# Side chains at the interface between a minibinder and an ArsR family regulator

The starting design was an 89-residue minibinder that laid its third and fourth helices across a mostly hydrophobic, helical surface of its target, an ArsR family DNA-binding transcriptional regulator from Ectothiorhodospiraceae. All structures and binding effects described here were predicted by computation, not measured in a laboratory.

Target sequence: MSDLTDDQLTELGEMFRMLGDPTRLGIVLACMDEPVSVGHMASRLDASQSLISHHLRLLRATRLVRGTRQGRSVLYQVSDEHVRTMLQNMVEHIHEDTGEPS

Starting binder sequence: GKEEVLKELDKLEEEAKKKGESKKVIEGIQMLKKLVKEAKKIPNALDIVREFFSAAHLILSNIKDKKEEKKAIKVFSMIIAFLAEEINQ

The predicted pose of the binder on its target:
Amino acid sequence: MSDLTDDQLTELGEMFRMLGDPTRLGIVLACMDEPVSVGHMASRLDASQSLISHHLRLLRATRLVRGTRQGRSVLYQVSDEHVRTMLQNMVEHIHEDTGEPS
Amino acid sequence: GKEEVLKELDKLEEEAKKKGESKKVIEGIQMLKKLVKEAKKIPNALDIVREFFSAAHLILSNIKDKKEEKKAIKVFSMIIAFLAEEINQ
């Protein structure tokens, strides 16, 4: 097992705490491959835009996602490259049936 | 591999019990052991990811001892590597 620094352990612990929430995990999975708007995430996750926005504020504060303005919309994507790579390595095919992101 | 990850989870569980950690911490560790044993039986990779993070969250939300918390995070990292290999095979 490679040695992890205390700072790396702290960052990983924060990530695990954040992604353990089903809505936050769903948001991260929905925007790990391409930037997505709040409206599209709300539709894909069958959740209110206010709930999605609440979780995005938390995810942004911990630097797990970032927002980029595109016209009148803000598009969100995973900003932590290690998180994105980890999830992509765990999920080979993210285009599943109608219940999954795509 | 699988045997190494399961041995680390057994150690984590034993240490958590000795430290008097809650039943929720023990439950989370047991969820991870089941996931590691049965990952190939789970056809949807996203369900594997969801189960992993759910169990990790359960442990971290309830664990009290800071040394055990750091050990758990190290074991979670080992599990991620193992699951990534299992999903891609």

Binder residues Phe52, Phe53, Ile73, Phe76 and Ile80 gathered around the target's Phe16. Helix 3 also reached target Leu25 and Val91, while on helix 4, Glu69 and Lys70 formed salt bridges with target Arg17 and Asp6, respectively. Each trial made one or more replacements in the parent sequence, meaning the best binder up to that point.

## Helix 3 around target Leu25

In the variant with tyrosine in place of Arg50, predicted recognition of the target improved over the starting design. Arginine had touched only target Leu25, whereas tyrosine also reached Pro22 and Leu29 and hydrogen-bonded to the backbone of Gly26. Its ring probably suited this nonpolar patch better than a flexible, charged chain. The replacement was carried forward.

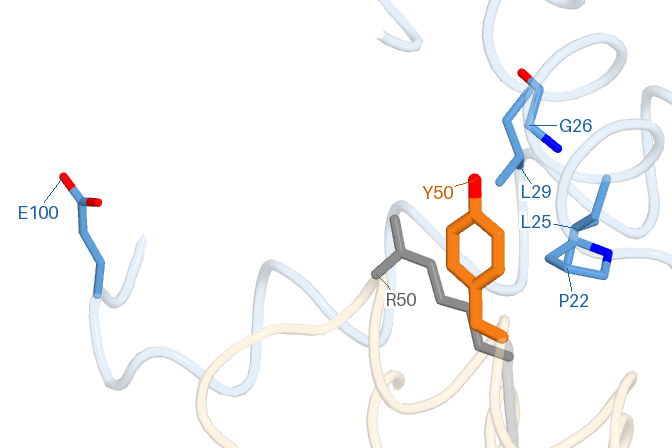
Tyrosine (new, orange) in place of Arg50 (old, gray), with target Pro22, Leu25, Gly26 and Leu29 in blue. Here and below, any dashes link polar atoms that lie close in one sampled model; the text follows the consensus of the predictions, so the two can differ.

Against the parent sequence, glutamine in place of Phe53 was predicted to make a far poorer binder. Phenylalanine had sat among target Phe16, Leu19, Leu25, Met86 and Leu87, and the variant could not be placed reliably. A polar amide was probably a poor match for so greasy a pocket.

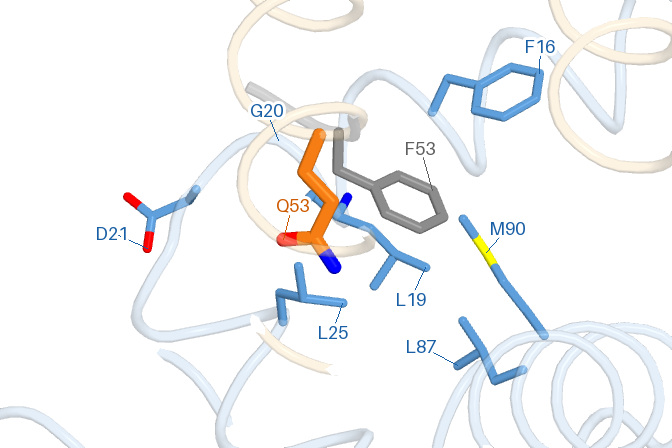
Glutamine in place of Phe53, overlaid on the parent's pose near target Phe16, Leu19, Leu25 and Leu87.

With methionine in place of Phe53, the modelled binder ended up much weaker, again with no dependable binding position. Methionine is nonpolar, so the pocket seemed to need the shape and rigidity of the ring as well as its hydrophobicity.

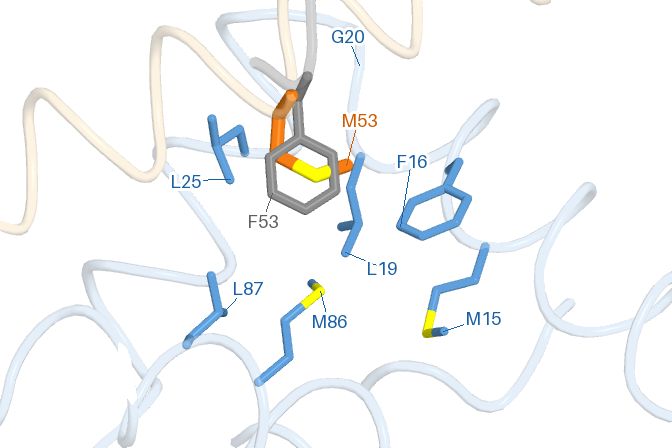
Methionine in place of Phe53, with target Phe16, Leu19, Met86 and Leu87.

In the variant with glutamine in place of Tyr50, computed recognition was poorer than in the parent sequence. Glutamine kept target Leu25 but lost Pro22, Leu29 and the hydrogen bond to Gly26, suggesting that tyrosine's wider coverage mattered.

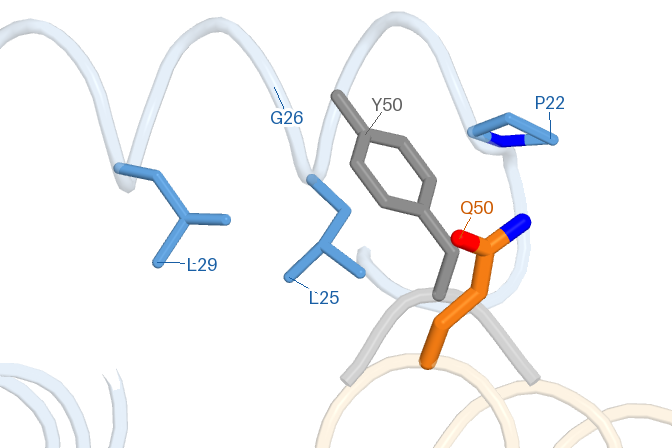
Glutamine in place of Tyr50, with target Pro22, Leu25, Gly26 and Leu29.

## Helix 4 and the neighboring helix 3 patch

Threonine in place of Ala84 was predicted to make a better binder than the parent sequence. Alanine had only grazed target Asn89 and His93, while threonine rested against Asn89 and Met90, plausibly filling spare room beside helix 4. Elsewhere, the backbone of binder Ile42 gained a hydrogen bond to target His95, and binder Asn88 lost touch with target His93. Thr84 joined Tyr50 in the parent sequence.

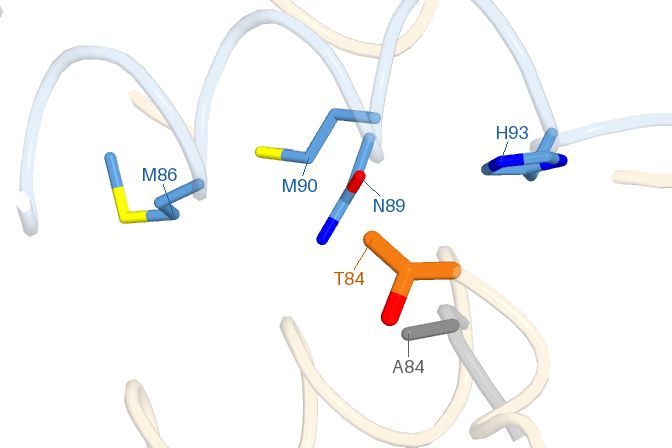
Threonine in place of Ala84, with target Asn89, Met90 and His93.

With arginine in place of Tyr50, threonine in place of Ala56 and phenylalanine in place of Ile80, the binder came out weaker in the prediction. Arg50 lost target Pro22 and Leu29, Thr56 met target Phe16, and Phe80 traded target Phe16 for Leu87. The whole binder also shifted, and this trial could not separate the three effects.

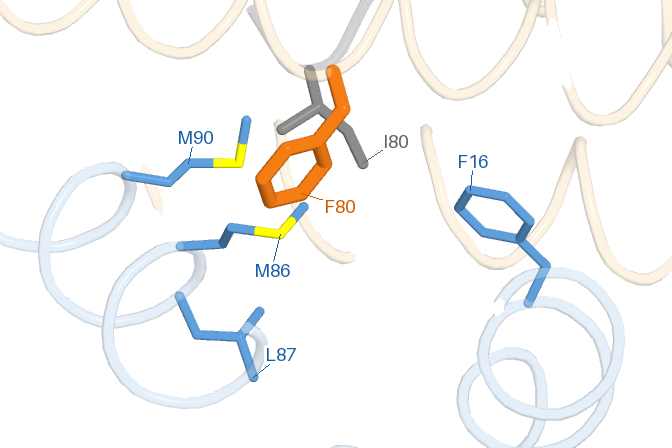
Phenylalanine in place of Ile80, with target Phe16, Met86, Leu87 and Met90.

In the variant with alanine in place of Ile73, predicted recognition fell far below that of the parent sequence. Isoleucine had spanned target Leu9, Leu12, Gly13 and Phe16, and no convincing complex emerged without it. A methyl group was probably too small to fill the space over the glycine.

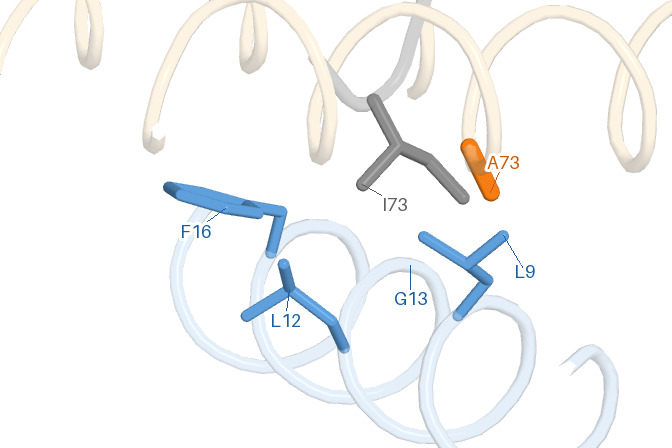
Alanine in place of Ile73, with target Leu9, Leu12, Gly13 and Phe16.

Against the parent sequence, tryptophan in place of Tyr50 was expected to give a much poorer binder. It still covered target Pro22, Leu25 and Leu29 and also lay against Gly26, so lost contacts did not explain the result. The larger ring may have fitted awkwardly.

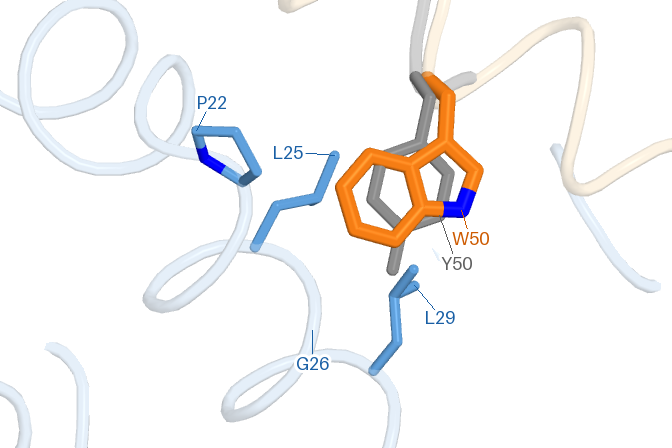
Tryptophan in place of Tyr50, with target Pro22, Leu25, Gly26 and Leu29.

With isoleucine in place of Leu83, the design was predicted to bind much like the parent sequence. Leucine had brushed target Met90, His93 and Ile94, and isoleucine settled more firmly on Met90. However, binder Thr84 lost that methionine and binder Ile48 lost target Ile94, so gains and losses may have cancelled. Leu83 stayed.

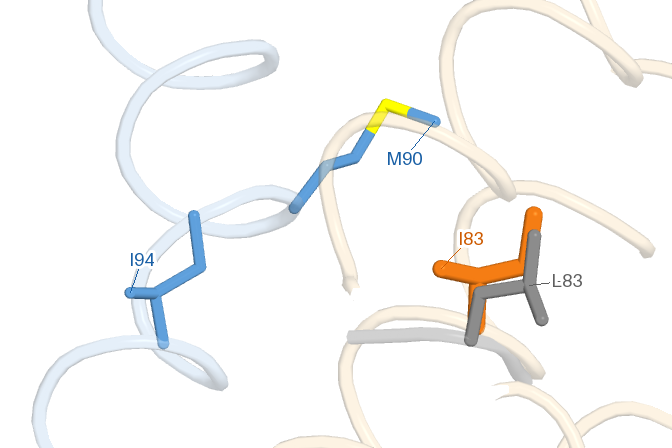
Isoleucine in place of Leu83, with target Met90 and Ile94.

## The aromatic side chains facing target Leu25 and Phe16

In the variant with leucine in place of Tyr50, modelled recognition was far poorer than in the parent sequence. Leucine reached only target Leu25, and the neighboring binder Val49 lost its own contact with that residue. Hydrophobicity without tyrosine's reach was apparently not enough.

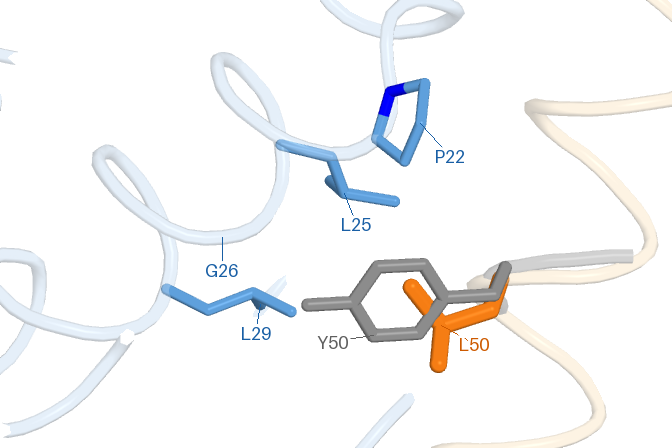
Leucine in place of Tyr50, with target Pro22, Leu25 and Leu29.

Arginine in place of Tyr50, on its own, was predicted to leave a poorer binder than the parent sequence. Contact at this position shrank back to target Leu25. The same replacement could therefore have accounted for the earlier decline alongside Thr56 and Phe80, although that did not show those two to be harmless.

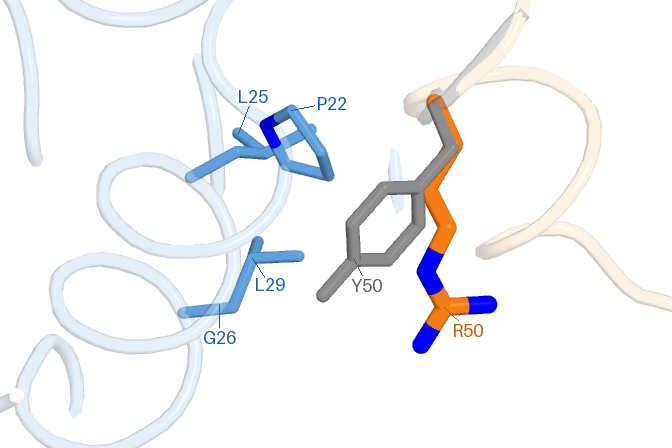
Arginine in place of Tyr50, with target Pro22, Leu25 and Leu29.

With tyrosine in place of Phe53, aspartate in place of Glu85 and valine in place of Gln89, computed binding ended up much weaker. Tyr53 kept phenylalanine's contacts but brought a hydroxyl into nonpolar surroundings. Asp85 sat near the like charge of target Asp97, and Val89 lost glutamine's hydrogen bonds to the backbone of target Asp97 and Thr98. Any of these could have contributed.

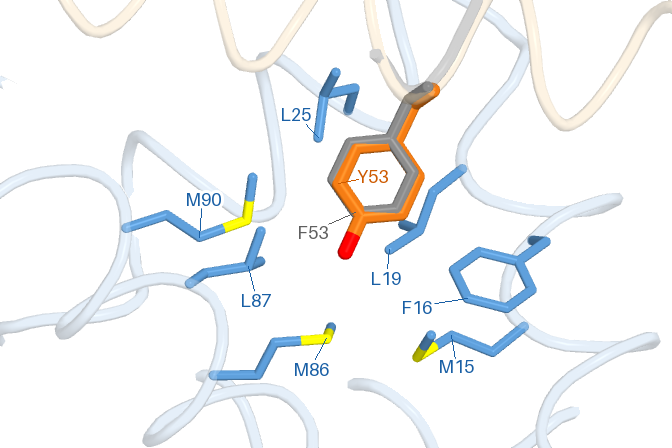
Tyrosine in place of Phe53, with target Phe16, Leu19, Leu25 and Leu87.

In the variant with valine in place of Phe52, arginine in place of Phe53 and phenylalanine in place of Ile80, predicted recognition was far worse than in the parent sequence. All three original side chains had touched target Phe16, and the variant's position on the target was uncertain. A charge in the hydrophobic pocket was a plausible cause, but so were the size changes beside it.

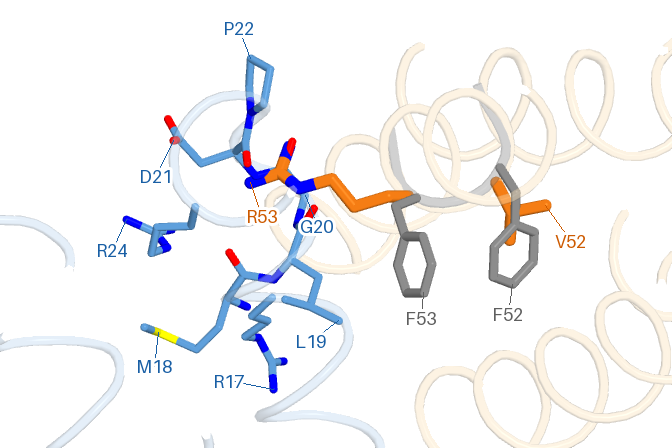
Arginine in place of Phe53 and valine in place of Phe52, overlaid on the parent's pose near target Arg17, Leu19 and Gly20.

Against the parent sequence, tryptophan in place of Phe52 was predicted to make a far poorer binder. Phenylalanine had leaned on target Phe16, and no trustworthy arrangement was found for the variant. The cluster around that residue may have had no room for a bigger ring.

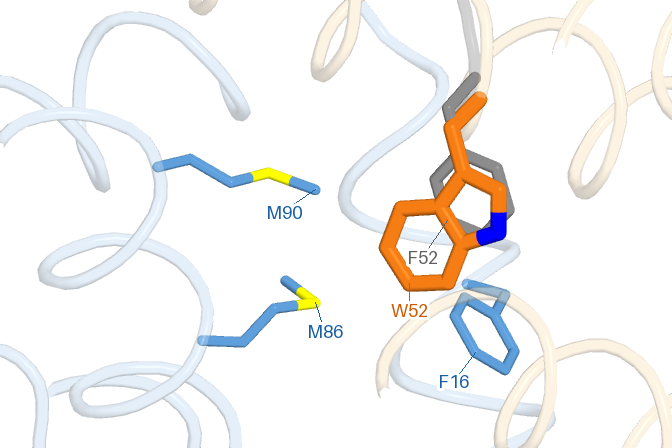
Tryptophan in place of Phe52, with target Phe16, Met86 and Met90.

With glutamine in place of Tyr50, valine in place of Phe76 and isoleucine in place of Ser77, the modelled binder became much weaker. Gln50 held only target Leu25, while Val76 still touched target Phe16. Ile77 reached target Met1, Leu12 and Phe16, but binder Ile73 lost Leu12. Gln50 alone had cost less in an earlier parent sequence, hinting that one or both helix 4 replacements added to the loss.

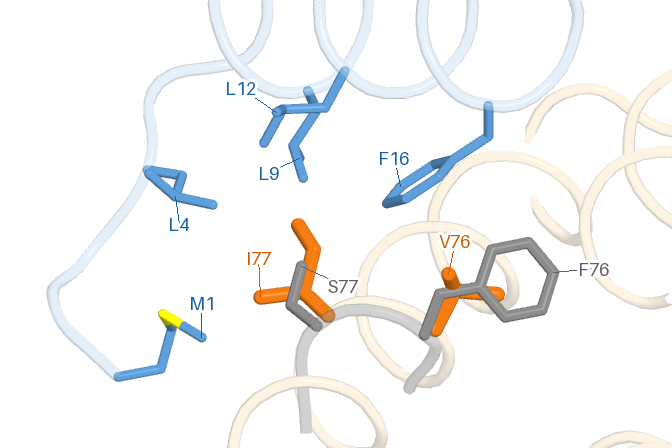
Isoleucine in place of Ser77 and valine in place of Phe76, with target Met1, Leu12 and Phe16.

## The rim of the interface

In the variant with threonine in place of Pro43, computed recognition was about equal to that of the parent sequence. Either residue at this loop position only skimmed target His95. Binder Ala45 gained a contact with that histidine as binder Ile42 lost its hydrogen bond to it. Pro43 was retained.

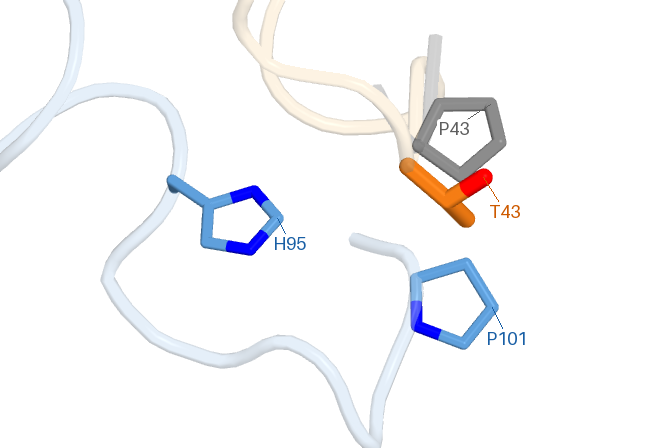
Threonine in place of Pro43, with target His95 and Pro101.

Asparagine in place of Glu85 was predicted to leave binding essentially unchanged. Glutamate had made only glancing contact with target His93, and asparagine had no lasting partner, which fitted a peripheral role for this helix 4 position. The replacement was not kept.

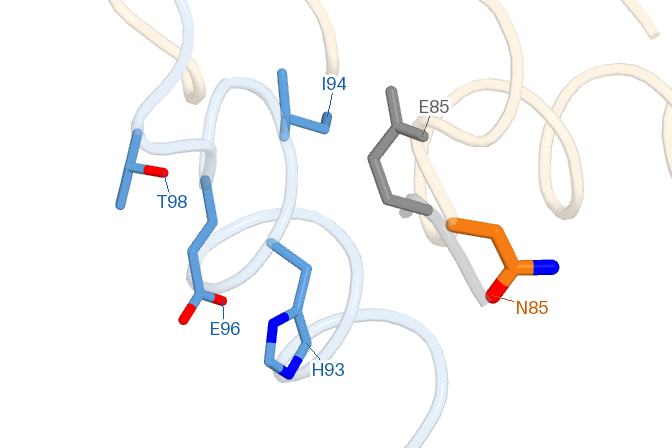
Asparagine in place of Glu85, with target His93, Ile94 and Glu96.

With glutamate in place of Lys2, aspartate in place of His57 and methionine in place of Ser77, predicted binding ended up stronger than in the parent sequence. Position 2, on helix 1, made no stable target contact in either form. Asp57 gave up histidine's hydrogen bond to the backbone of target Arg17 but lay against Arg17 and Gly20, where its negative charge may have complemented the arginine. Serine had scarcely reached target Leu4 and Leu12, whereas Met77 nestled against Leu12 and Phe16, plausibly extending the hydrophobic core. All three were carried forward, and none could be credited individually.

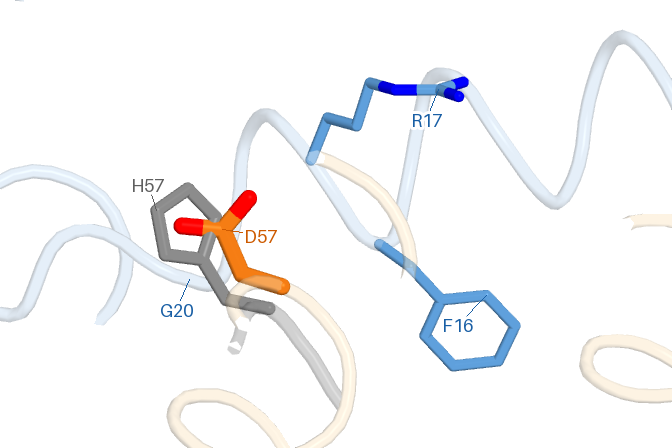
Aspartate in place of His57, with target Phe16, Arg17 and Gly20.

## The whole interface

The best design overall carried Glu2, Tyr50, Asp57, Met77 and Thr84. It was predicted to bind far better than the starting design, and its interface was modelled with confidence.

Final binder sequence: GEEEVLKELDKLEEEAKKKGESKKVIEGIQMLKKLVKEAKKIPNALDIVYEFFSAADLILSNIKDKKEEKKAIKVFMMIIAFLTEEINQ

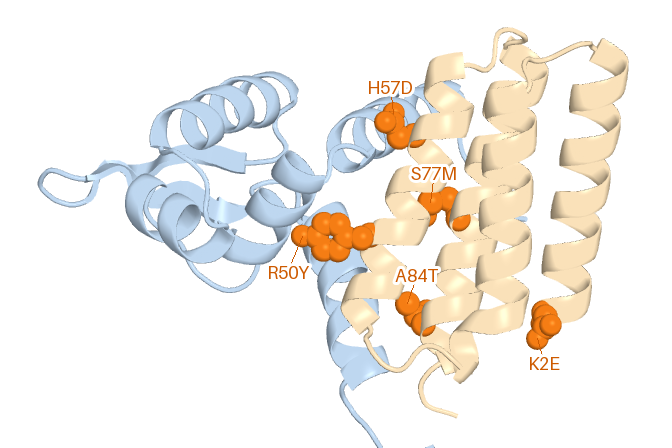
The final complex, with the target pale blue, the binder pale orange and side chains that differ from the start as orange spheres.

The predictions favored a closely fitted hydrophobic core around target Phe16, built from binder Phe52, Phe53, Phe76 and Ile80, with Ile73 covering the adjoining target Leu9, Leu12 and Gly13. Phenylalanine was preferred at positions 52 and 53, and a sizeable aliphatic chain at 73. At position 50, tyrosine spanned target Pro22, Leu25 and Leu29 and outperformed every alternative tried. Threonine suited position 84, beside target Asn89 and Met90. An acid at 57 and methionine at 77 were supported only as part of a combination, and the salt bridges from binder Glu69 and Lys70 persisted but were never tested.

The predictions argued against polar or flexible side chains at 53, a small one at 73, and tryptophan at either 50 or 52. The single replacements at 43, 83 and 85 made little difference. On this target, they favored side chains that matched the shape of each patch over those that merely added bulk or hydrophobicity.